Student: The target is an anti-sigma factor antagonist from Conexibacter, possibly just one domain of it: MTIEHDIGNAHDGPFGLHAAKLGGTYRMRLRGEFDLAAVETVEDALARAFDGDTQLLEIDLGQLTFLDSSGLRTILEARDRAASSGVRLRLVRGIEPVQRVFAITGLEASLPFADEPCG

The starting design is this minibinder: RRRRRRRRRRRIRSIEDLIIFIIEIIELAIYLYRNDGVSPETALYIIIELIRYMLYLYRERAQ

In silico complex, binder last:
């Protein structure tokens, strides 16, 4: 039994977020520019992921065009909260400018980036 | 057409945005030091490199 539920869309200027839950997987797809203005929106979606019976949290960075340090810190906080909550975390890689932020901080190898989606 | 666009654009593209941006980088470095065990020397390197890279990206965004 699978229930795909569109948990919501949130738009704040050039940032968008789509969240959906399928079984035990909570998938967040981020779009546009993830900077300080988007943090509250992402934090609200994360709170919903951790309030449910989520077993896997997937954060998809593939449609981001920009990520700065405030966005990165939000992702790190999600990593730490997932670990303390027994929730697995998976990240989907973004475009090169986004990934460079992770590379500069030494986090690209240590964060749980997926090799490949299904297929 | 909404007045909210004007308020958000002003914060994003002002000197205040630059100051907030630098503060956020410092906060990230502190987070890495406290939570990931990054050495103070590495944290300083990360701050410097992120400031350089993020300023480049913000200049590209503004064009």
């Amino acid at each position: 039994m699978t229930i795909e539920h569109d948990i919501g869309n949130a738009h704040d200027g050039p940032f968008g977020l789509h969240a959906a839950k399928l079984g035990g997987t909570y998938r967040m797809r981020l779009r546009g520019e993830f900077d300080l203005a988007a943090v509250e929106t992402v934090e609200d979606a994360l709170a919903r992921a951790f309030d449910g019976d989520t077993q896997l949290l997937e954060i998809d960075l593939g449609q981001l065009t920009f990520l700065d340090s405030s966005g990165l810190r939000t992702i790190l906080e999600a990593r730490d909260r997932a670990a303390s909550s027994g929730v697995r975390l998976r990240l989907v890689r973004g475009i090169e400018p986004v990934q460079r932020v992770f590379a500069i901080t030494g986090l690209e190898a240590s964060l749980p980036f997926a090799d490949e989606p299904c297929g | 057409r909404r007045r909210r666009r004007r308020r958000r654009r002003r914060r994003i593209r002002s000197i205040e945005d630059l100051i907030i941006f630098i503060i956020e980088i410092i906060e990230l470095a502190i987070y890495l030091y406290r939570n990931d065990g990054v050495s103070p020397e590495t944290a300083l390197y990360i701050i410097i490199e992120l400031i350089r890279y993020m300023l480049y990206l913000y200049r590209e965004r503004a064009q």

How does it sit?

Tutor: Two binder helices follow an arginine-rich loop. On the first, Leu28, Tyr31 and Leu32 cover the target's surface around Leu72, Arg73 and Leu76. On the second, Ile46, Leu50 and Tyr53 meet the target's stretch from Pro97 to Thr105, while Met54, Leu57, Tyr58 and Arg61 gather around its Phe66 and Asp68. All structures and outcomes here come from a prediction model, and real binding may differ.

Student: The first step is E27D. What happens?

Tutor: It is predicted to bind better and becomes the template, the design that further edits build on. Binder Asp27 keeps the salt bridge that Glu27 makes to target Arg73. The shorter side chain may hold that charge with less flexibility to lose.

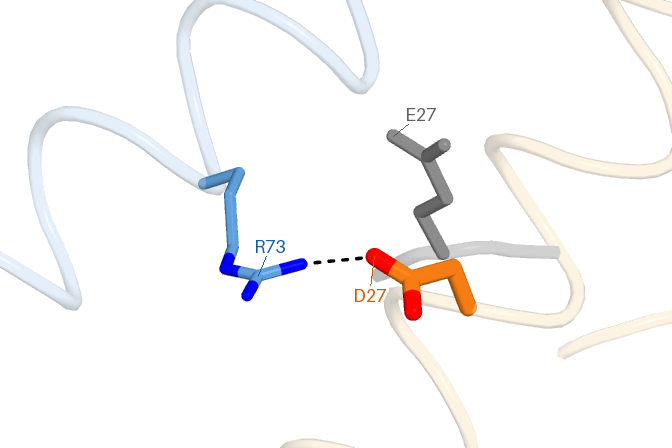
E27D beside target Arg73, with the old side chain gray, the new one orange and target residues blue. Dashes in these pictures mark polar contacts in a single prediction; the description keeps to bonds found in a majority of the models.

Student: What about R9I, in the loop?

Tutor: It scores below the template and is dropped. Neither arginine nor isoleucine touches the target consistently here, so the contacts offer no explanation.

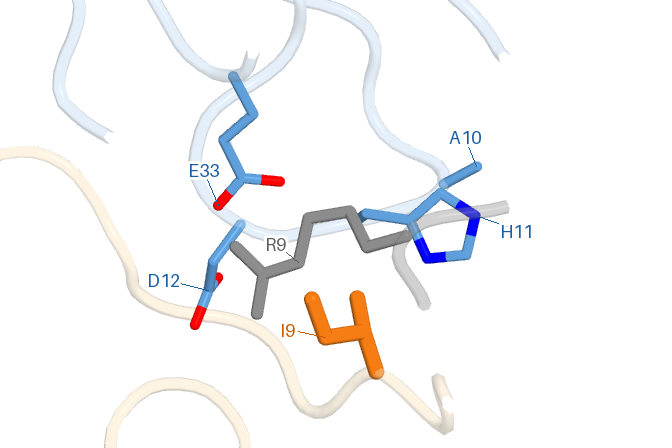
R9I near target Asp12 and Glu33, with the old binder overlaid on the new pose.

Student: And D36N/Y53F?

Tutor: The calculation strongly disfavors it and finds no reliable pose. Binder Asp36 loses the charge that pairs with target Arg79, and Tyr53 loses the hydroxyl that can hydrogen-bond to the backbone of target Pro97. Either loss could be responsible.

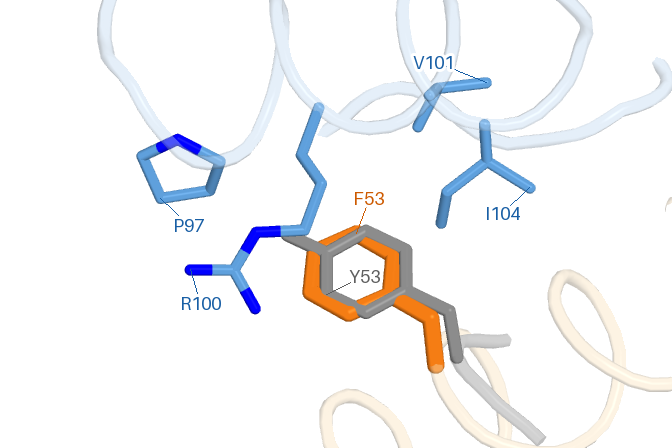
Y53F with target Pro97, Arg100, Val101 and Ile104.

Student: What does E60K do?

Tutor: It scores about level with the template, which stays. Neither side chain has a lasting target contact, which is probably why reversing the charge matters so little.

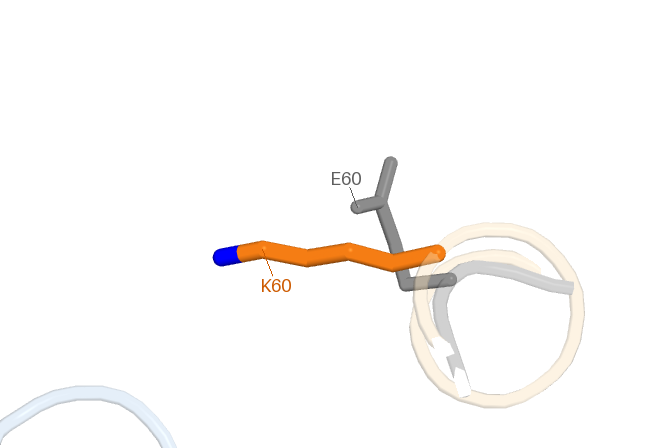
E60K, with no target residue close enough to draw.

Student: Next is D27Q/R61P.

Tutor: That is predicted to bind worse. Binder Gln27 only grazes target Arg73, and Pro61 gives up arginine's salt bridges to target Glu33 and Asp35 and its packing on Phe66. Proline can also disrupt a helix, but the two edits' effects can't be separated.

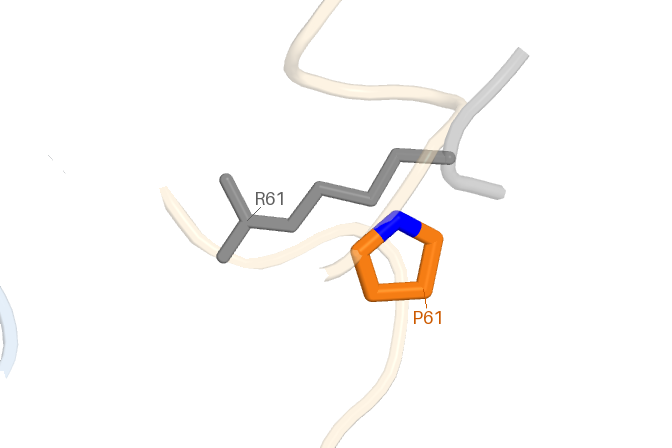
R61P, with the old binder overlaid on the new pose and no target residue in drawing range.

Student: How does R10M/L32K fare?

Tutor: By the model, it is far less likely to bind, and its placement is uncertain. Binder Arg10 only brushes target Asp35, whereas Leu32 nestles against target Leu76, Thr105 and Leu107. A charge in that greasy patch is the likelier culprit, though it isn't tested alone.

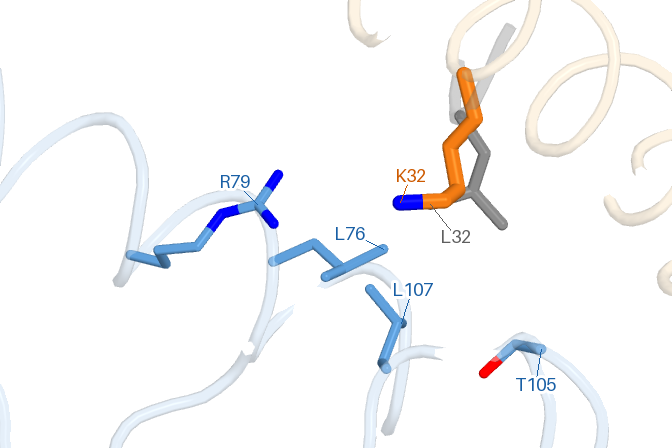
L32K laid onto the earlier pose, with target Leu76, Arg79, Thr105 and Leu107.

Student: And I25V/L55I/L57M?

Tutor: The calculation disfavors it. Binder position 25 skims target Ser69 either way, and 55 makes no regular contact. Met57 keeps leucine's packing on target Phe66 and adds Pro97, but binder Tyr58 loses its hold on target Phe66 and Asp68. That may be the cost, though no single edit can be blamed.

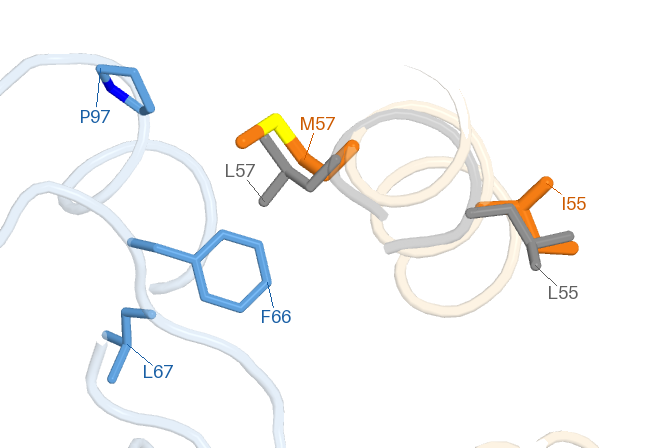
L57M and L55I with target Phe66, Leu67 and Pro97.

Student: What about R61Y?

Tutor: It is predicted to destabilize the complex. Tyrosine replaces none of binder Arg61's contacts with target Glu33, Asp35 and Phe66. Binder Tyr58 also loses its contacts, and Glu24 ends up near the like-charged target Asp68. This acidic edge seems to suit a long, positive side chain.

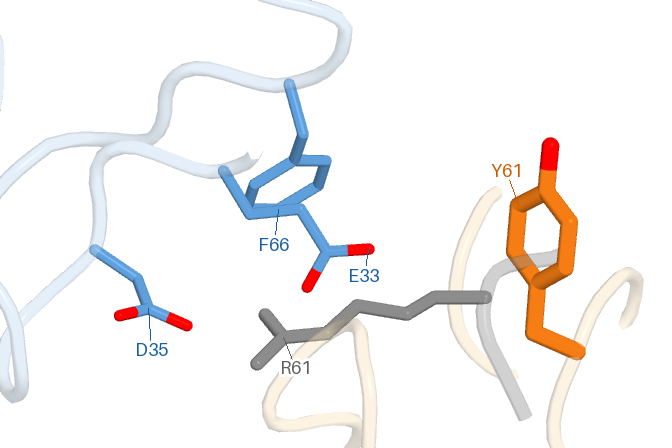
R61Y with target Glu33, Asp35 and Phe66.

Student: Then comes R5Y/R10F.

Tutor: This scores above the template, and both edits carry forward. Where binder Arg10 hardly reaches target Asp35, Phe10 packs against Asp35 and Leu36 and makes a backbone hydrogen bond with Asp35. Binder Tyr31 also gains packing on target Asp80. Position 5 has no firm contact before or after, so the ring at 10 plausibly anchors the loop, though the edits come together.

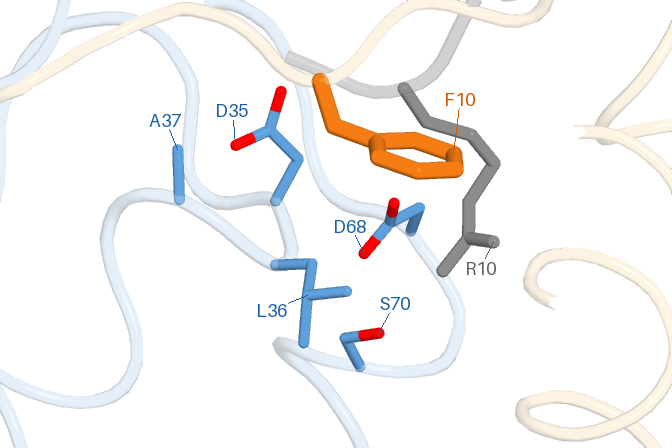
R10F with target Asp35, Leu36, Ala37, Asp68 and Ser70.

Student: What happens with L50A?

Tutor: It is predicted to bind far worse, with no dependable pose. Binder Leu50 rests on target Ile104 and Thr105. Alanine is probably too small to fill that space, leaving a gap in the hydrophobic center.

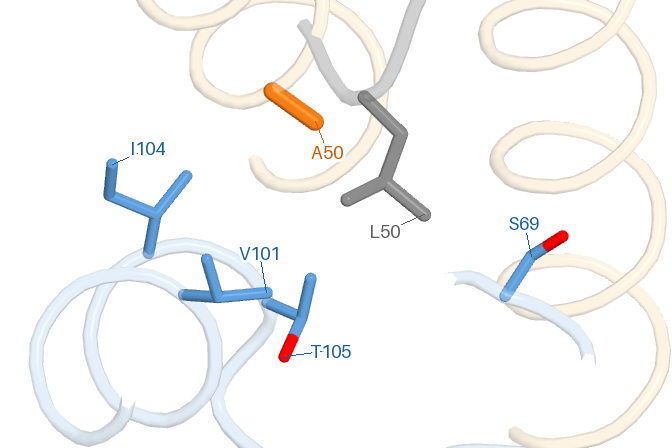
L50A with target Ser69, Val101, Ile104 and Thr105.

Student: And R9I/E24Q?

Tutor: The model makes it less likely to bind. In this template, binder Arg9 forms a salt bridge with target Glu33, which Ile9 trades for packing on Pro14. Binder Gln24 preserves glutamate's hydrogen bond to target Ser70, so suspicion falls mainly on position 9.

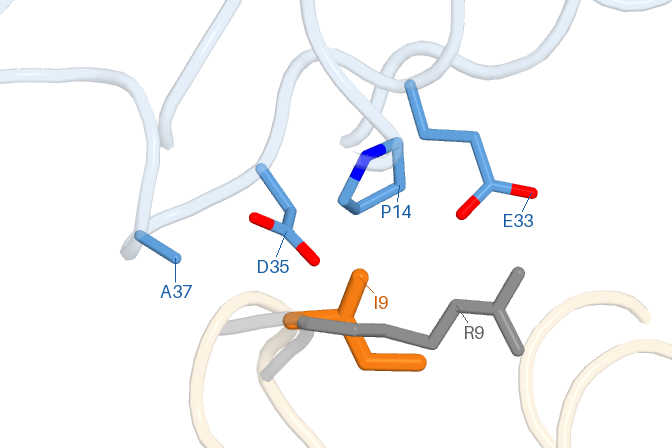
R9I with target Pro14, Glu33, Asp35 and Ala37.

Student: How about R9W?

Tutor: It scores far below the template. The bridge to target Glu33 goes, and tryptophan finds no stable partner. Binder Phe10 also loses target Leu36, and binder Tyr58 its hydrogen bond to target Asp68, suggesting that the disturbance spreads beyond the loop.

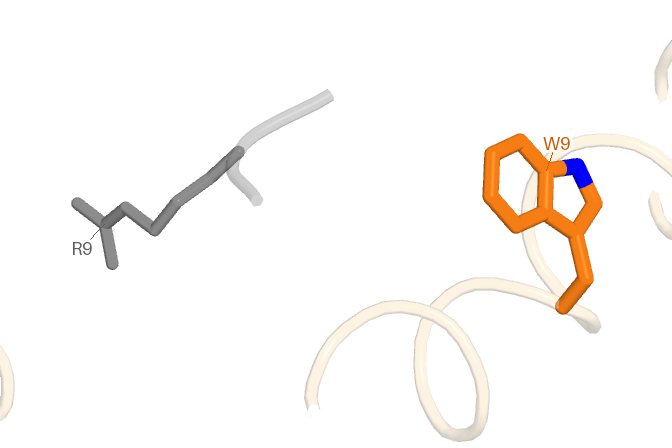
R9W, with the old binder overlaid on the new pose and no target residue near enough to show.

Student: What does M54Y give?

Tutor: Worse predicted binding. Binder Met54 packs on target Asp68 and Val101; tyrosine keeps both, adds Phe66 and Leu67, and hydrogen-bonds to the Leu67 backbone. Yet binder Phe10 loses its grip on target Asp35 and Leu36. The larger ring may gain local contacts at the expense of the fit elsewhere.

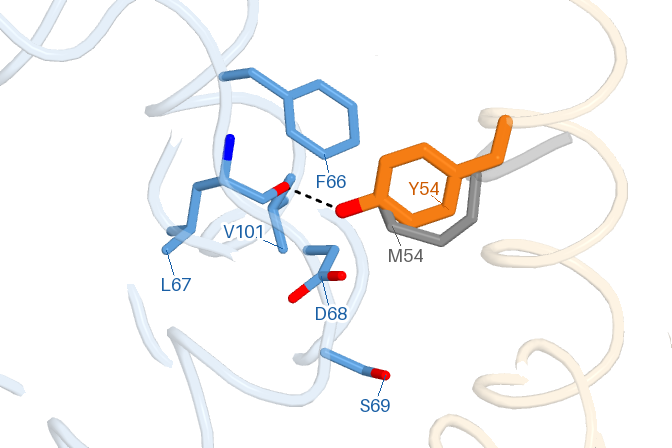
M54Y with target Phe66, Leu67, Asp68, Ser69 and Val101.

Student: Next, E24Q/R59N.

Tutor: Predicted binding is essentially unchanged, and the template stays. Binder Gln24 now just skims target Ser70 instead of hydrogen-bonding to it, and position 59 has no persistent contact either way. That bond appears dispensable, which also points to R9I as the trouble in R9I/E24Q.

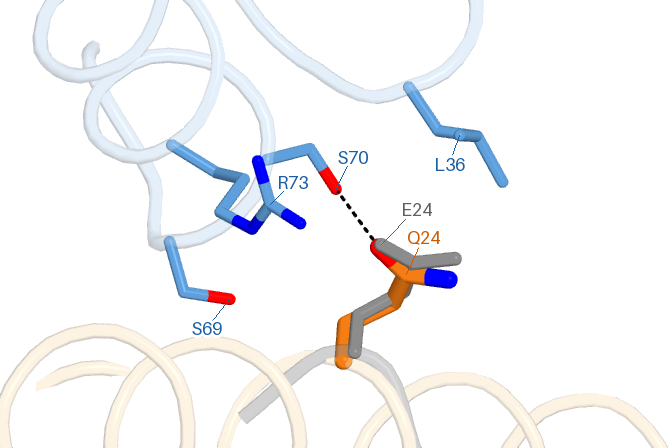
E24Q with target Leu36, Ser69, Ser70 and Arg73.

Student: And E24K/D27T/E49T?

Tutor: The calculation has no clear preference, so these aren't kept. Binder Lys24 swaps the bond to target Ser70 for packing on Leu36, and binder Thr27 gives up the bridge to target Arg73. Binder Thr49 packs on target Ile104, which glutamate only grazes. Gains may offset losses, but the Arg73 bridge doesn't seem essential.

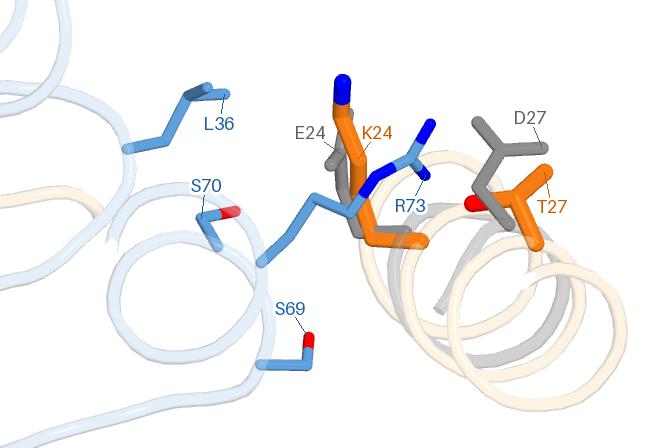
E24K and D27T with target Leu36, Ser69, Ser70 and Arg73.

Student: What about R9I/L57E?

Tutor: It is predicted to destabilize the complex greatly. Binder Ile9 has no bridge to target Glu33, and Glu57 abandons leucine's packing on target Phe66, just brushing Pro97. The pose moves, and binder Phe10 loosens. A carboxylate probably suits that aromatic surface poorly, adding to the cost at position 9.

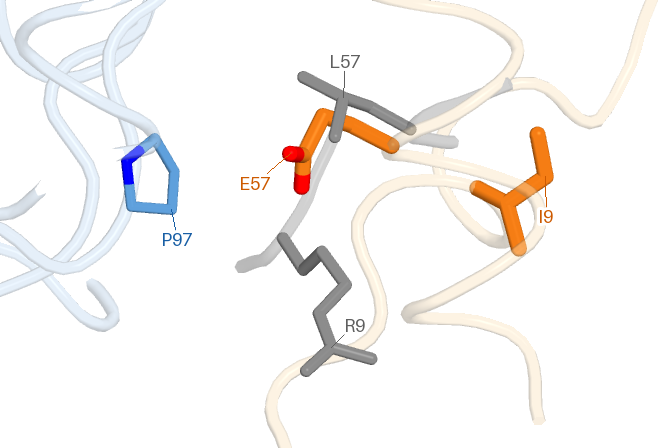
R9I and L57E with target Pro97, the old binder overlaid on the new pose.

Student: How does E24R/D27S/M54V do?

Tutor: It is heavily disfavored by the calculation. Binder Arg24 keeps the bond to target Ser70 and adds a salt bridge to Asp68, while binder Ser27 holds target Arg73 by a hydrogen bond instead of a charge pair. But Val54 loses methionine's contacts with target Asp68 and Val101, and binder Phe10 lets go too. Since 24 and 27 tolerate other changes, I suspect the short, branched valine.

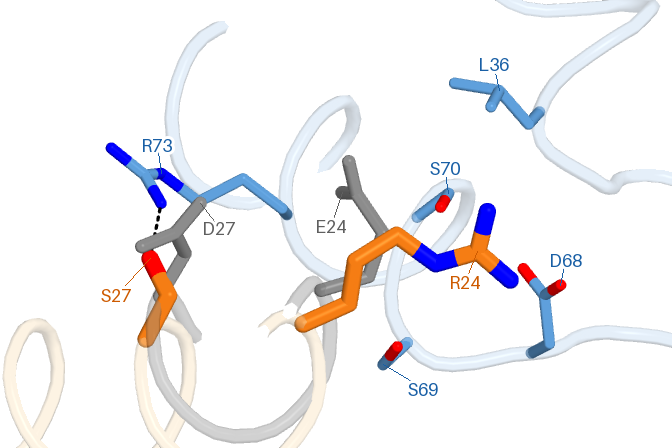
E24R and D27S with target Leu36, Asp68, Ser69, Ser70 and Arg73.

Student: And R8I/R9L/F10N?

Tutor: Predicted binding is much worse. The binder's light touch on target Ala37, its bridge to Glu33 and its packing on Asp35 and Leu36 all vanish, and the pose changes. This fits an anchoring role for the loop, without showing which residue matters most.

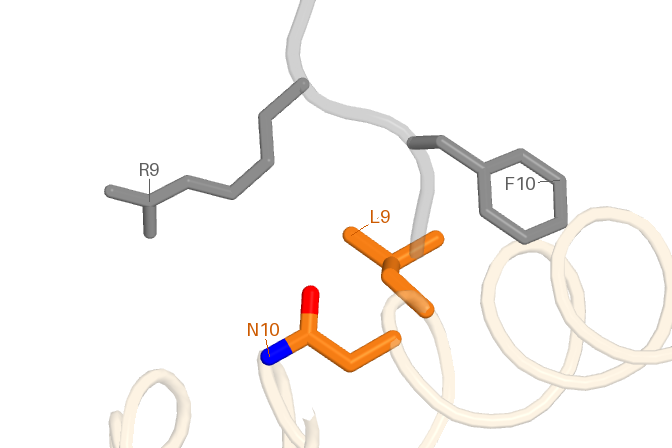
F10N and R9L, with the old binder overlaid on the new pose and no target residue close enough to draw.

Student: What about I25V/Y45R/L57M?

Tutor: The calculation favors it, and all three edits are kept. The contacts don't say why: binder position 25 still skims target Ser69, 45 has no steady partner, and 57 still packs on target Phe66. I25V and L57M score below the earlier template when paired with L55I, so the third edit or the changed loop may make the difference.

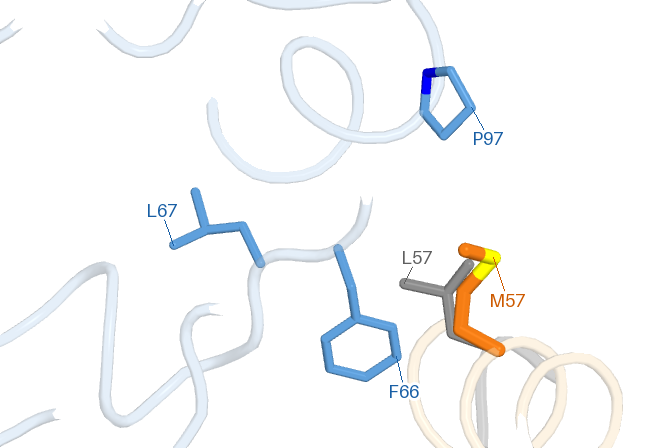
L57M with target Phe66, Leu67 and Pro97.

Student: Which design comes out best overall?

Tutor: That last one, R5Y/R10F/I25V/E27D/Y45R/L57M relative to the start. It is predicted to bind far better than the starting design, with a confidently modelled interface. Its sequence is: RRRRYRRRRFRIRSIEDLIIFIIEVIDLAIYLYRNDGVSPETALRIIIELIRYMLYMYRERAQ

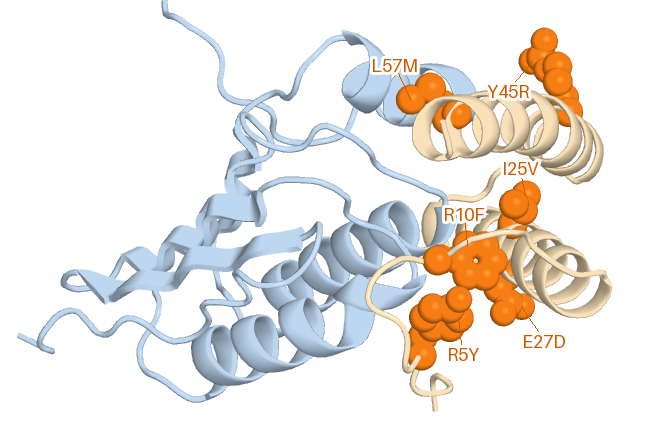
The final complex, with the target pale blue, the binder pale orange and side chains that differ from the start as orange spheres.

Student: So what does this target want from a binder?

Tutor: The predictions favor a well-filled hydrophobic center: binder Leu50 against target Ile104, Leu32 against target Leu76 and Leu107, and leucine or methionine at 57 against target Phe66. At binder position 54, methionine does better than tyrosine or, in combination, valine. Binder Leu28 and Tyr31 sit at the interface from start to finish but are never varied.

Around that center, they favor complementary charges: binder Arg61 by target Glu33 and Asp35, Arg9 by target Glu33 and, less strictly, Asp27 by target Arg73. Binder Asp36 and Tyr53 look worth keeping, though they are only changed together. In the loop, an aromatic ring at binder position 10 appears to suit target Asp35 and Leu36, while binder positions 24, 59 and 60 seem forgiving.

The predictions argue against shrinking Leu50, putting charges at 32 or 57, and replacing Arg9 or Arg61 with uncharged side chains. They also warn against judging an edit by its new contacts alone, since it may loosen the binder's hold elsewhere.